# Reading the Interface of a Minibinder, Step by Step

Target, the tail fiber assembly protein from Achromobacter: MEKIVSQLDAEGFFIGAVTAHPSPLESGVFHIPGGAVDALPPDPAEPGKRYAWQQDRWVEKALPEFPEPALPTEEQRRAAAVAYRDALLAHATLRIDPLNDAIALDIATDEERTALAAWRLYRVAVARADIEQDPVQWPLLPSLP

Starting binder, the first incumbent: DENDYIRVWIFLQQFEDVSEEEKKRILEFLKDYGLFERVRKSGFNPAYIYPLIRFVLELIRSQ

Modelled complex:
Amino acid sequence: MEKIVSQLDAEGFFIGAVTAHPSPLESGVFHIPGGAVDALPPDPAEPGKRYAWQQDRWVEKALPEFPEPALPTEEQRRAAAVAYRDALLAHATLRIDPLNDAIALDIATDEERTALAAWRLYRVAVARADIEQDPVQWPLLPSLP
Amino acid sequence: DENDYIRVWIFLQQFEDVSEEEKKRILEFLKDYGLFERVRKSGFNPAYIYPLIRFVLELIRSQ
């Protein structure tokens, strides 16, 4: 039997749920992970807010304002798009290469053959994305396993 | 949704100075604090996502 408790950052704000495990030596006692408090996560947590654990309760705080980024230069915007496209291509290649190996060794499952086709279509679409658009229209990832 | 998480995870692979544990925490922060909606509204614009991720990372590291 385990229970869910709340991890805090150094300033005391909730940053995630973690599991506390029961003490084998004391009934009803749990080992609270370092940096956590023995309290359930804030419920309901409002989007765009953060919660501090103060005086045995959650206190709702506004997030610091995320300033709108300064408009990038056209060169900066294009460079960021190219870098992300390259990351998407690299990820697709990592999914494709083992599937190609399975085909080449004649051990591919039907699911793997279907996945390969979907990933290849995706990779071609990523390579062809118009990086001059703002924002770029990125293809959706395949939903196959 | 799952595609959104994977897209941001792929974006995070560009961050050489960020550990795998920190990347997971960034994703959870974006989910828990509703920041994925901002990413989606940007059209997954890398020029918008990068400063947002840096801001979240600084919050996580300010321990």
């Amino acid at each position: 039997m385990e229970k869910i408790v709340s991890q805090l950052d150094a300033e005391g704000f909730f940053i995630g749920a973690v599991t506390a495990h029961p003490s084998p030596l004391e009934s009803g006692v749990f080992h609270i992970p370092g940096g956590a408090v023995d309290a359930l996560p804030p419920d309901p947590a409002e989007p765009g807010k953060r919660y501090a654990w103060q005086q045995d309760r959650w206190v709702e705080k506004a997030l610091p304002e995320f300033p709108e980024p300064a408009l990038p230069t056209e060169e900066q915007r294009r460079a960021a798009a190219v870098a992300y496209r390259d990351a998407l291509l690299a990820h697709a290649t990592l999914r494709i290469d083992p599937l190609n190996d399975a085909i080449a060794l004649d051990i591919a499952t039907d699911e793997e053959r279907t996945a390969l086709a979907a990933w290849r279509l995706y990779r071609v679409a990523v390579a062809r994305a118009d990086i001059e658009q703002d924002p770029v229209q990125w293809p959706l990832l395949p939903s196959l396993p | 949704d799952e595609n959104d998480y994977i897209r941001v995870w792929i974006f995070l692979q560009q961050f050489e100075d960020v550990s795998e544990e920190e990347k997971k925490r960034i994703l959870e922060f974006l989910k828990d604090y509703g920041l994925f909606e901002r990413v989606r509204k940007s059209g997954f614009n890398p020029a918008y996502i990068y400063p947002l991720i840096r801001f979240v990372l600084e919050l996580i590291r300010s321990q």

Every structure and effect described here is computed, not measured: each effect rests on how a structure prediction model scores the interface.

## Helix 1 and the target's C-terminal tail

Step 1 is N3Q + G43K. On helix 1, the side chain of binder Asn3 hydrogen-bonds to the backbone of target Leu141 and rests against that residue. Loop residue Gly43 only grazes target Pro135, Val136 and Trp138. What do a longer amide and a lysine do here?

Prediction: the pair comes out ahead, and both substitutions carry forward. Gln3 keeps the hydrogen bond and also reaches target Leu140, while Lys43 lies against Pro135. Greater side-chain length probably helps, though the two effects can't be separated.

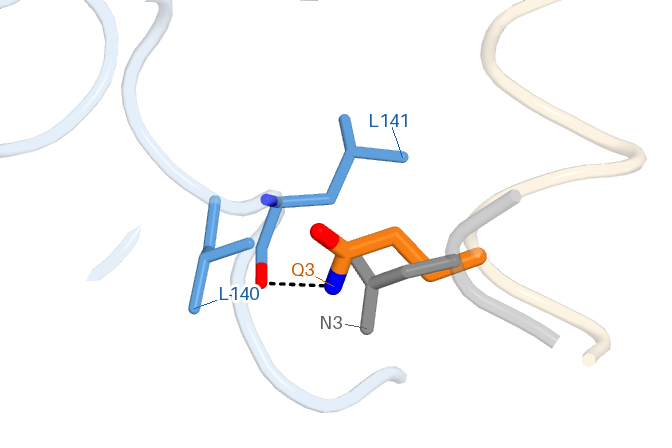
Close-up of N3Q, old side chain gray and new one orange, with target Leu140 and Leu141 in blue. Here and below, any dashes link polar atoms that lie close in one sampled model; some don't hold up in repeat predictions, and the text doesn't count them.

Step 2 tries R7Q + Q14S, both on helix 1. The backbone of Arg7 hydrogen-bonds to target Tyr84, and its side chain to the backbone of target Trp138 and Pro139. Gln14 covers target Ala83 and Ala87. Can smaller polar residues hold these places?

Prediction: the step ranks lower, and the incumbent stays. Gln7 now leans on target Leu141 without Arg7's hydrogen bonds, Gln3 loses its tail contacts, and Ser14 hardly reaches the alanines. Serine's small size may be part of the cost.

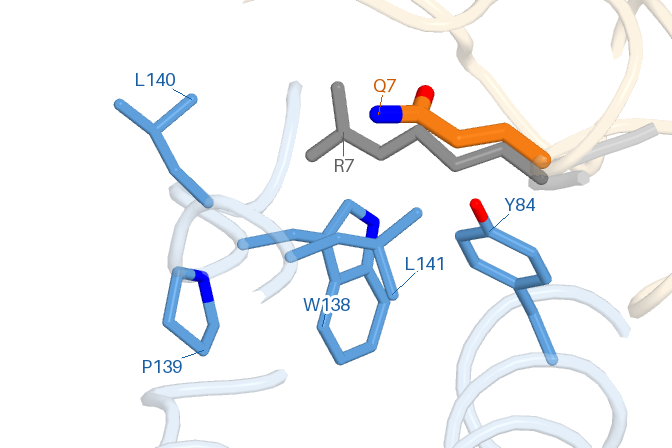
Close-up of R7Q with target Tyr84, Trp138, Pro139, Leu140 and Leu141.

## The hydrophobic faces of helices 1 and 4

Step 3 is I10K + F55M. Ile10, on helix 1, nestles against target Ala87, Leu88 and His91. Phe55, on helix 4, covers target Pro64, Glu65, Phe66 and Pro67. How does the interface take a charge at one site and a flexible thioether at the other?

Prediction: the effect is strongly negative, and the incumbent stays. The model no longer places the binder with confidence, so new contacts can't be read. Lysine's charge likely sits poorly beside Ala87 and Leu88.

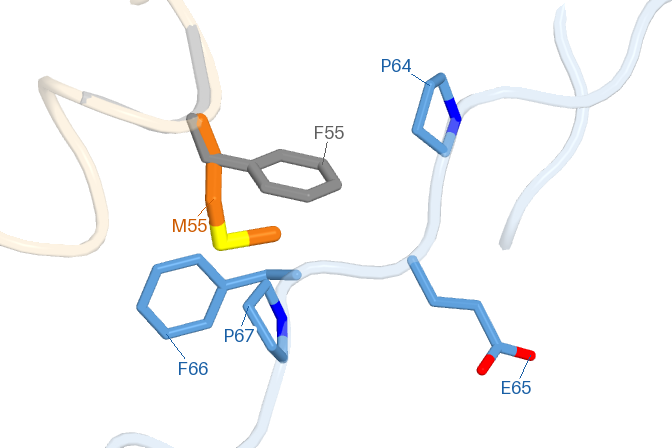
Close-up of F55M, the variant laid onto the earlier design's pose, with target Pro64, Glu65, Phe66 and Pro67.

Step 4 combines Q3M + Q14D + L52I. Gln3 holds target Leu140 and Leu141, Gln14 covers Ala83 and Ala87, and Leu52 on helix 4 meets target Phe66. Would you keep this trio?

Prediction: it is predicted to be highly deleterious, so the incumbent stands. Again no reliable placement emerges. Aspartate's charge facing two alanines is one plausible problem, but the step doesn't isolate it.

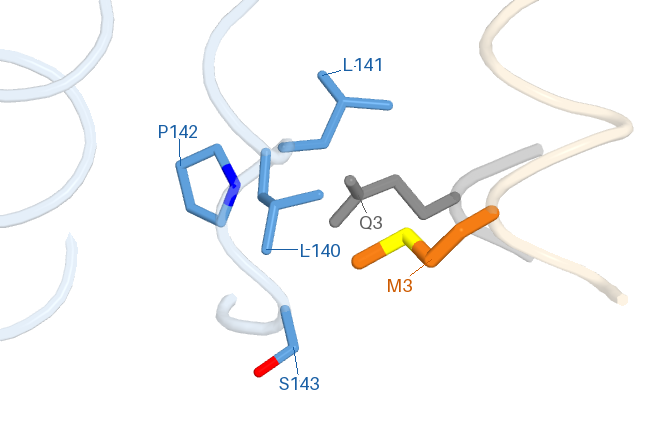
Close-up of Q3M with target Leu140, Leu141, Pro142 and Ser143.

Step 5 is Q3Y + F11V + F44L. Gln3 holds the tail as before, Phe11 on helix 1 stacks its bulk on target Tyr84, and the backbone of loop residue Phe44 hydrogen-bonds to target Trp138. What follows when all three change?

Prediction: the design falls far behind, and the incumbent stays. Tyr3 touches only Leu141, Val11 still meets Tyr84, and Leu44 loses its backbone hydrogen bond. Arg7 loses its bonds to Tyr84 and Trp138, and Pro51 leaves target Pro69. Valine's smaller surface may contribute.

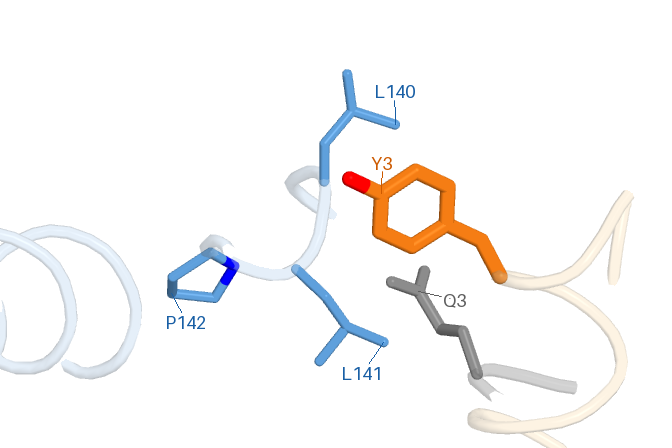
Close-up of Q3Y with target Leu140, Leu141 and Pro142.

## The loop and the chain end

Step 6 is Q14W + F44Y. Gln14 lies over target Ala83 and Ala87; Phe44 offers its backbone hydrogen bond to Trp138. Does a large aromatic on helix 1 add useful surface?

Prediction: binding is greatly reduced, and the incumbent stays. Trp14 does gain contact with target Tyr84, yet Tyr44 loses the backbone bond and Gln3 loses Leu140. Tryptophan's bulk may be too much beside small alanines.

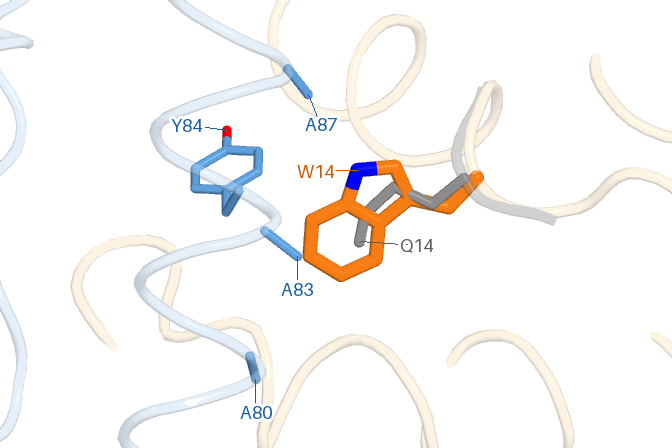
Close-up of Q14W with target Ala80, Ala83, Tyr84 and Ala87.

Step 7 is N45F + Q63F. Loop residue Asn45 rests on target Pro135, and Gln63, at the chain end, only brushes target Glu11. Is there room for two phenylalanines?

Prediction: the effect is negative by a wide margin, and the incumbent stays. Phe45 swings to target Tyr84, while Phe63 makes only slight contact with target Ala10. Lys43 leaves Pro135, and the backbone hydrogen bonds of Arg7 and Phe44 vanish. Phe45's size may disturb the loop.

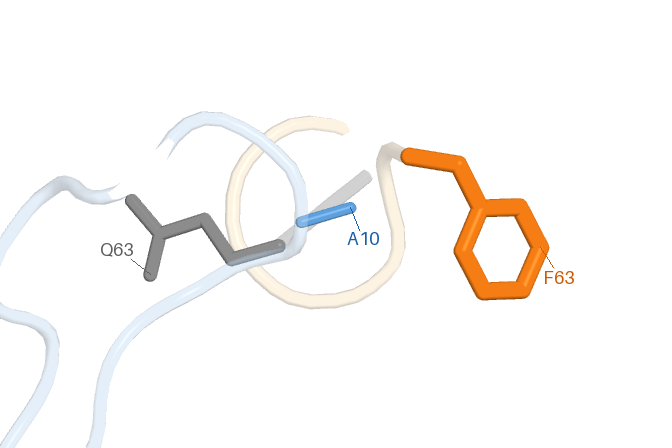
Close-up of Q63F, the old binder laid onto the new pose, with target Ala10.

Step 8 is R7D + F44M. Arg7 bonds to target Tyr84 through its backbone and to the backbone of Trp138 and Pro139 through its side chain; Phe44 bonds to Trp138 through its backbone. What does reversing the charge at position 7 do?

Prediction: the step comes out behind, and the incumbent stays. Asp7 makes only faint contact with Tyr84 and Leu141. Met44 gains Tyr84, but Gln3's hydrogen bond and Lys43's contact are gone. A short, charged side chain probably suits Leu141 poorly.

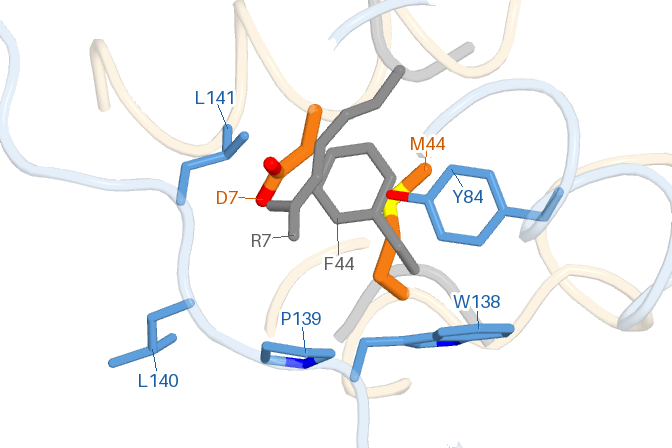
Close-up of R7D and F44M with target Tyr84, Trp138, Pro139, Leu140 and Leu141.

## Helix 2 and the proline-rich loops

Step 9 is Q3N + Y33F. Gln3 bonds to the tail, and Tyr33 on helix 2 lies on target Arg50. Is the tyrosine's hydroxyl needed?

Prediction: predicted binding is reduced, and the incumbent stays. Phe33 actually touches more, meeting target Gly48, Lys49, Arg50 and Leu63, so its contacts don't explain the drop. Asn3 keeps Leu141 but loses the hydrogen bond and Leu140, perhaps because it is shorter.

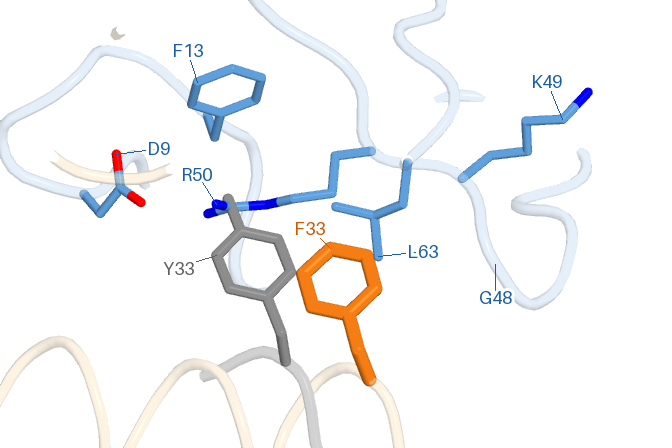
Close-up of Y33F with target Asp9, Phe13, Gly48, Lys49, Arg50 and Leu63.

Step 10 is Q3M + I10S + Y48I. Gln3 holds the tail, Ile10 fills the site by Ala87, Leu88 and His91, and Tyr48 on helix 4 lies on target Pro69. Can serine stand in for isoleucine?

Prediction: the trio ranks far lower, and the incumbent stays. The model loses its confident placement. Serine is small and polar, which likely leaves the nonpolar site underfilled.

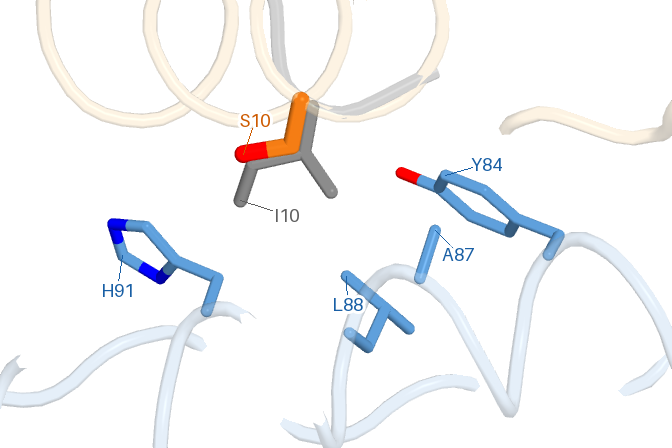
Close-up of I10S, the variant laid onto the earlier design's pose, with target Tyr84, Ala87, Leu88 and His91.

Step 11 is D32S + F44L + P51F. Asp32 on helix 2 touches target Ile15, Phe44 supplies its backbone bond, and Pro51 on helix 4 rests against target Pro69. Does a bigger ring at position 51 improve the fit?

Prediction: the combination is predicted to be severely deleterious, and the incumbent stays. Phe51 moves to target Pro67, and Ser32 scarcely meets Ile15. Leu44 keeps its bond, but Arg7 loses those to Tyr84 and Trp138. Phenylalanine's bulk may displace the compact proline contact.

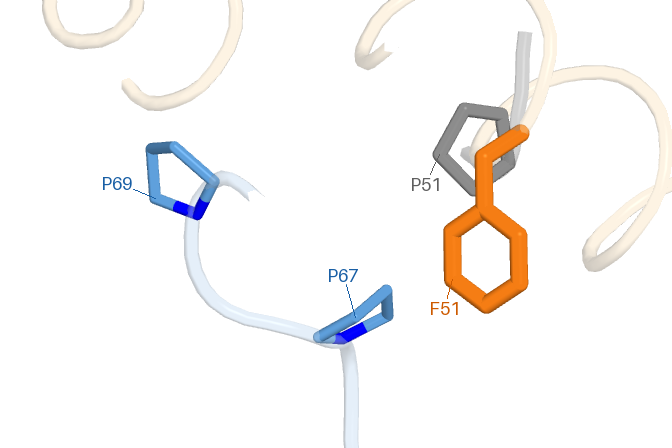
Close-up of P51F with target Pro67 and Pro69.

Step 12 is F29Y + Y48H. Phe29 on helix 2 has no steady target contact, and Tyr48 lies on Pro69. Will a smaller aromatic do at position 48?

Prediction: the effect is about neutral, so the incumbent stays. His48 settles on target Pro72, Tyr29 remains without steady contact, and Asn45 gains a hydrogen bond to target Asp134. Histidine is still aromatic, which may be enough beside proline.

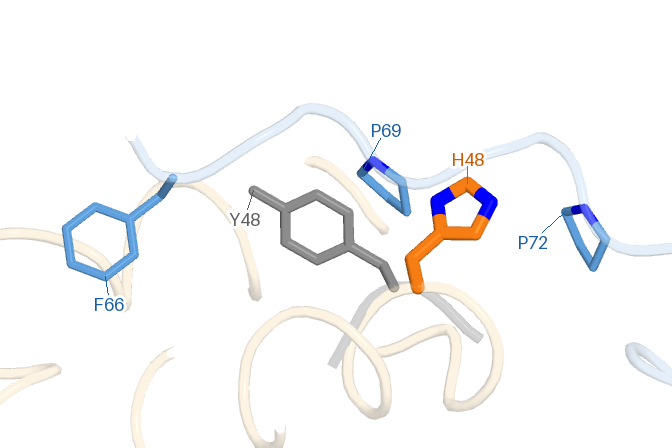
Close-up of Y48H with target Phe66, Pro69 and Pro72.

Step 13 is Y33K + Y48R. Tyr33 lies on Arg50 and Tyr48 on Pro69. What if both aromatics become positively charged?

Prediction: the design ranks lower, and the incumbent stays. Lys33 rests on target Leu63, while Arg48 finds only a weak contact with target Leu71. Losing an aromatic surface beside proline probably matters.

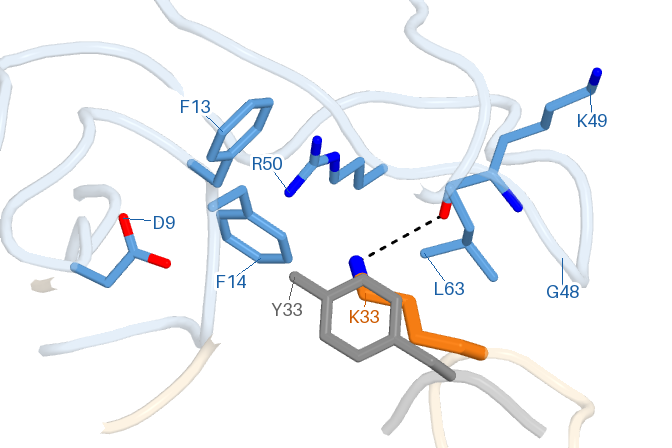
Close-up of Y33K with target Asp9, Phe13, Phe14, Gly48, Lys49, Arg50 and Leu63.

## Positions 7 and 10 with their neighbors

Step 14 is I10E + F44R. Ile10 packs among Ala87, Leu88 and His91, and Phe44 bonds to Trp138 through its backbone. Does a negative charge fare differently at position 10?

Prediction: the step lands far behind, and the incumbent stays. No trustworthy pose remains. Glutamate's charge likely clashes with the site's nonpolar character, though F44R may share the blame.

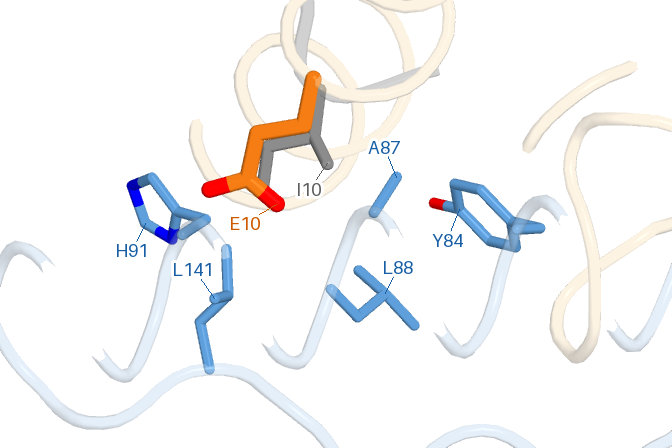
Close-up of I10E, the variant laid onto the earlier design's pose, with target Tyr84, Ala87, Leu88, His91 and Leu141.

Step 15 is R7H + Y33N + F55Y. Arg7 has its backbone and side-chain hydrogen bonds, Tyr33 lies on Arg50, and Phe55 spans Pro64 to Pro67. Can extra polar groups pay their way?

Prediction: binding is predicted to be much reduced, and the incumbent stays. His7 keeps the backbone bond and adds another to Tyr84, and Asn33 meets Leu63. Tyr55 bonds to the backbone of Pro64 but keeps only Phe66 of its packing. Its added polarity may suit that surface less well.

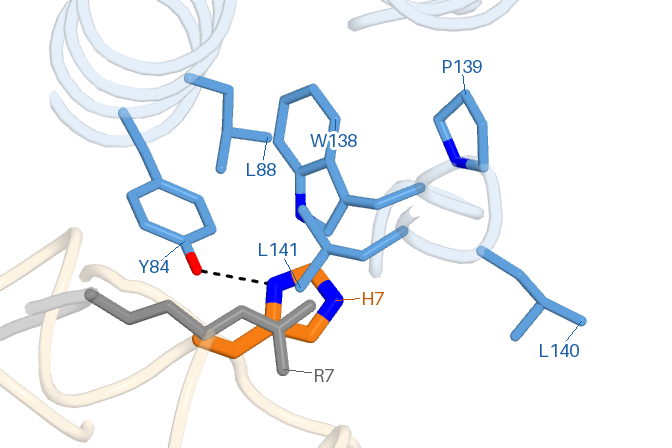
Close-up of R7H with target Tyr84, Leu88, Trp138, Pro139, Leu140 and Leu141.

Step 16 is R7M + F44Y + L59F. Arg7 and Phe44 make the bonds already described, and Leu59 on helix 4 touches target Pro64. What happens when arginine gives way to a nonpolar chain?

Prediction: the trio comes out ahead and becomes the new incumbent, with all three substitutions carried forward. Met7 keeps the backbone bond to Tyr84 and packs against Tyr84, Leu88 and Leu141. Tyr44 keeps its backbone bond to Trp138; Phe59 has no steady contact. Methionine's nonpolar character likely suits the two leucines, but credit remains shared.

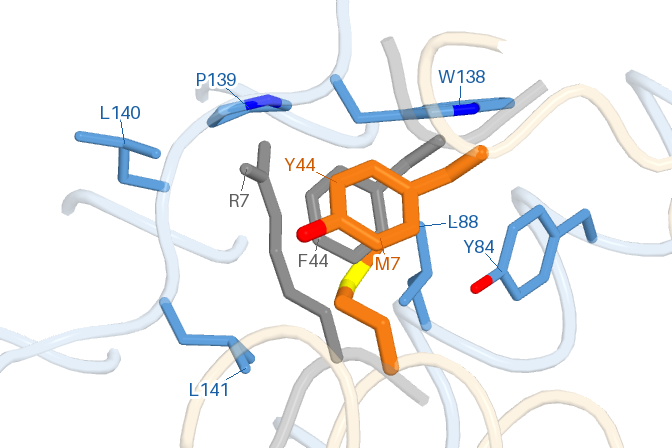
Close-up of R7M and F44Y with target Tyr84, Leu88, Trp138, Pro139, Leu140 and Leu141.

## Helix 4 and the loop beside it

Step 17 is Y33H + A47W + I49M. Tyr33 now lies on Leu63, Ala47 on helix 4 touches Pro72, and Ile49 barely meets Tyr84. Does more surface on helix 4 help?

Prediction: binding is essentially unchanged, and the incumbent stays. The pose shifts: Trp47 covers target Pro72, Gln76 and Ala80, Met49 reaches Tyr84, and His33 keeps Leu63. Meanwhile Tyr44 loses its backbone bond and Phe55 loses Glu65 and Pro67, so gains and losses may cancel.

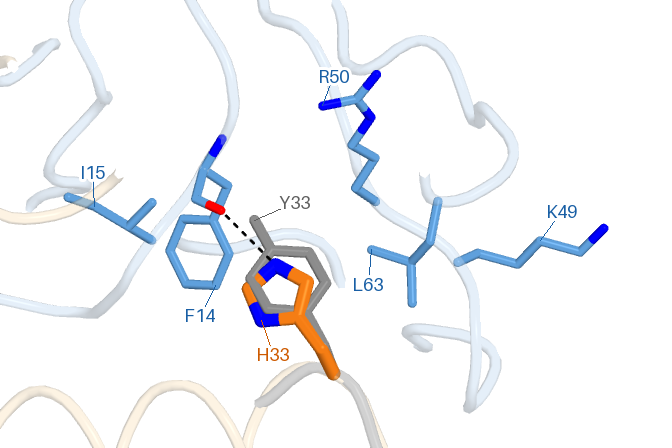
Close-up of Y33H, the old binder laid onto the new pose, with target Phe14, Ile15, Lys49, Arg50 and Leu63.

Step 18 is Y44R + P51W. Tyr44 bonds to Trp138 through its backbone, and Pro51 rests on Pro69. Can larger side chains strengthen both places?

Prediction: the effect is heavily negative, and the incumbent stays. The pose shifts; Trp51 still meets Pro69, but Arg44 has only slight contact with Trp138 and Leu140, and Met7 loses its backbone bond. Tryptophan's bulk may be hard to fit here.

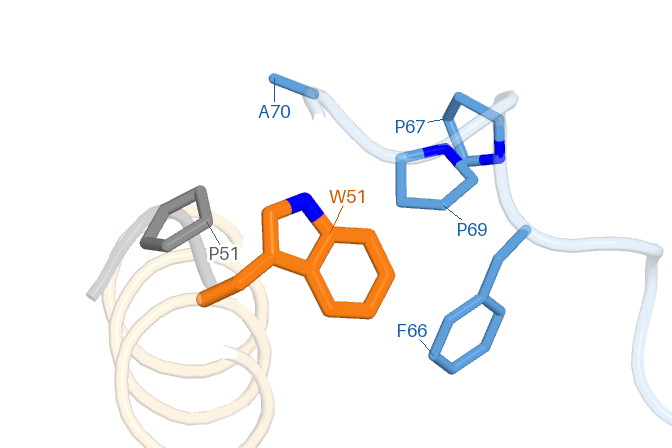
Close-up of P51W with target Phe66, Pro67, Pro69 and Ala70.

Step 19 is F11Y + D32E + P46A. Phe11 packs on Tyr84, Asp32 has no steady contact, and Pro46 on helix 4 covers target Ala80 and Tyr84. Are these conservative changes harmless?

Prediction: they rank far lower, and the incumbent stays. Confidence in the pose disappears, so the contacts give no explanation. Alanine's smaller surface at position 46 is one possible factor.

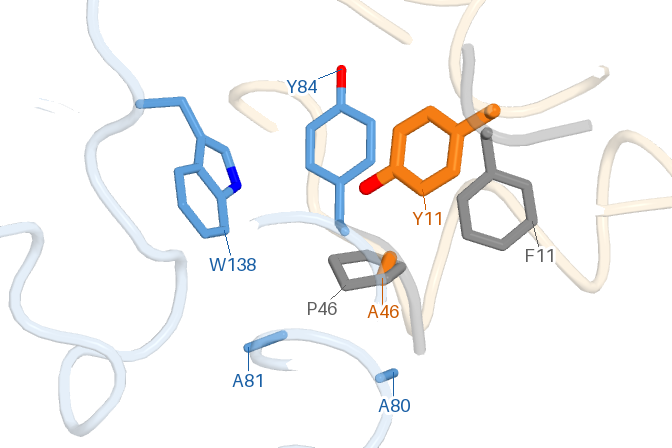
Close-up of P46A and F11Y with target Ala80, Ala81, Tyr84 and Trp138.

The best design overall is therefore the incumbent from step 16, carrying N3Q + G43K + R7M + F44Y + L59F. It is predicted to be far better than the start.

Final binder: DEQDYIMVWIFLQQFEDVSEEEKKRILEFLKDYGLFERVRKSKYNPAYIYPLIRFVLEFIRSQ

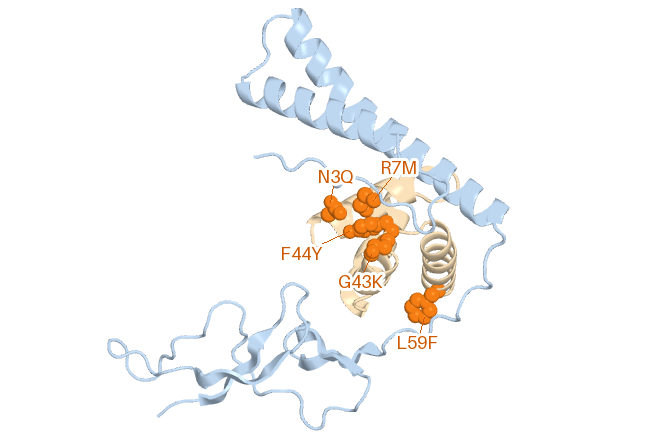
The whole final complex, target pale blue and binder pale orange, with side chains that differ from the start as orange spheres.

## What this target wants from a binder

Every step changes at least two residues, so these lessons are what the predictions favor, not isolated proofs.

On helix 1, they favor a nonpolar residue at position 10, against Ala87 and Leu88: lysine, serine and glutamate all appear in steps that lose a confident pose. Phenylalanine at 11 faces Tyr84, and both replacements fall in far lower-ranked steps. Position 3 favors glutamine, long enough to hold Leu140 and Leu141. Position 7 favors methionine; glutamine, aspartate and histidine all sit in lower-ranked steps. Glutamine remains the best choice seen at 14, where serine, aspartate and tryptophan fare worse in company.

On helix 4, the predictions favor phenylalanine at 55 over Pro64 to Pro67, and compact prolines at 46 and 51. Position 48 seems to accept tyrosine or histidine, but arginine looks less suitable. Position 47 may tolerate tryptophan without clear benefit.

In the loop, Lys43 and Tyr44 belong to the best design, though tyrosine at 44 also appears in a failed pairing, so its own value is unclear. On helix 2, position 33 gives no clear rule.

Above all, the predictions advise against charge in the nonpolar site at 10, and against assuming that a bigger side chain or an extra contact means a better interface.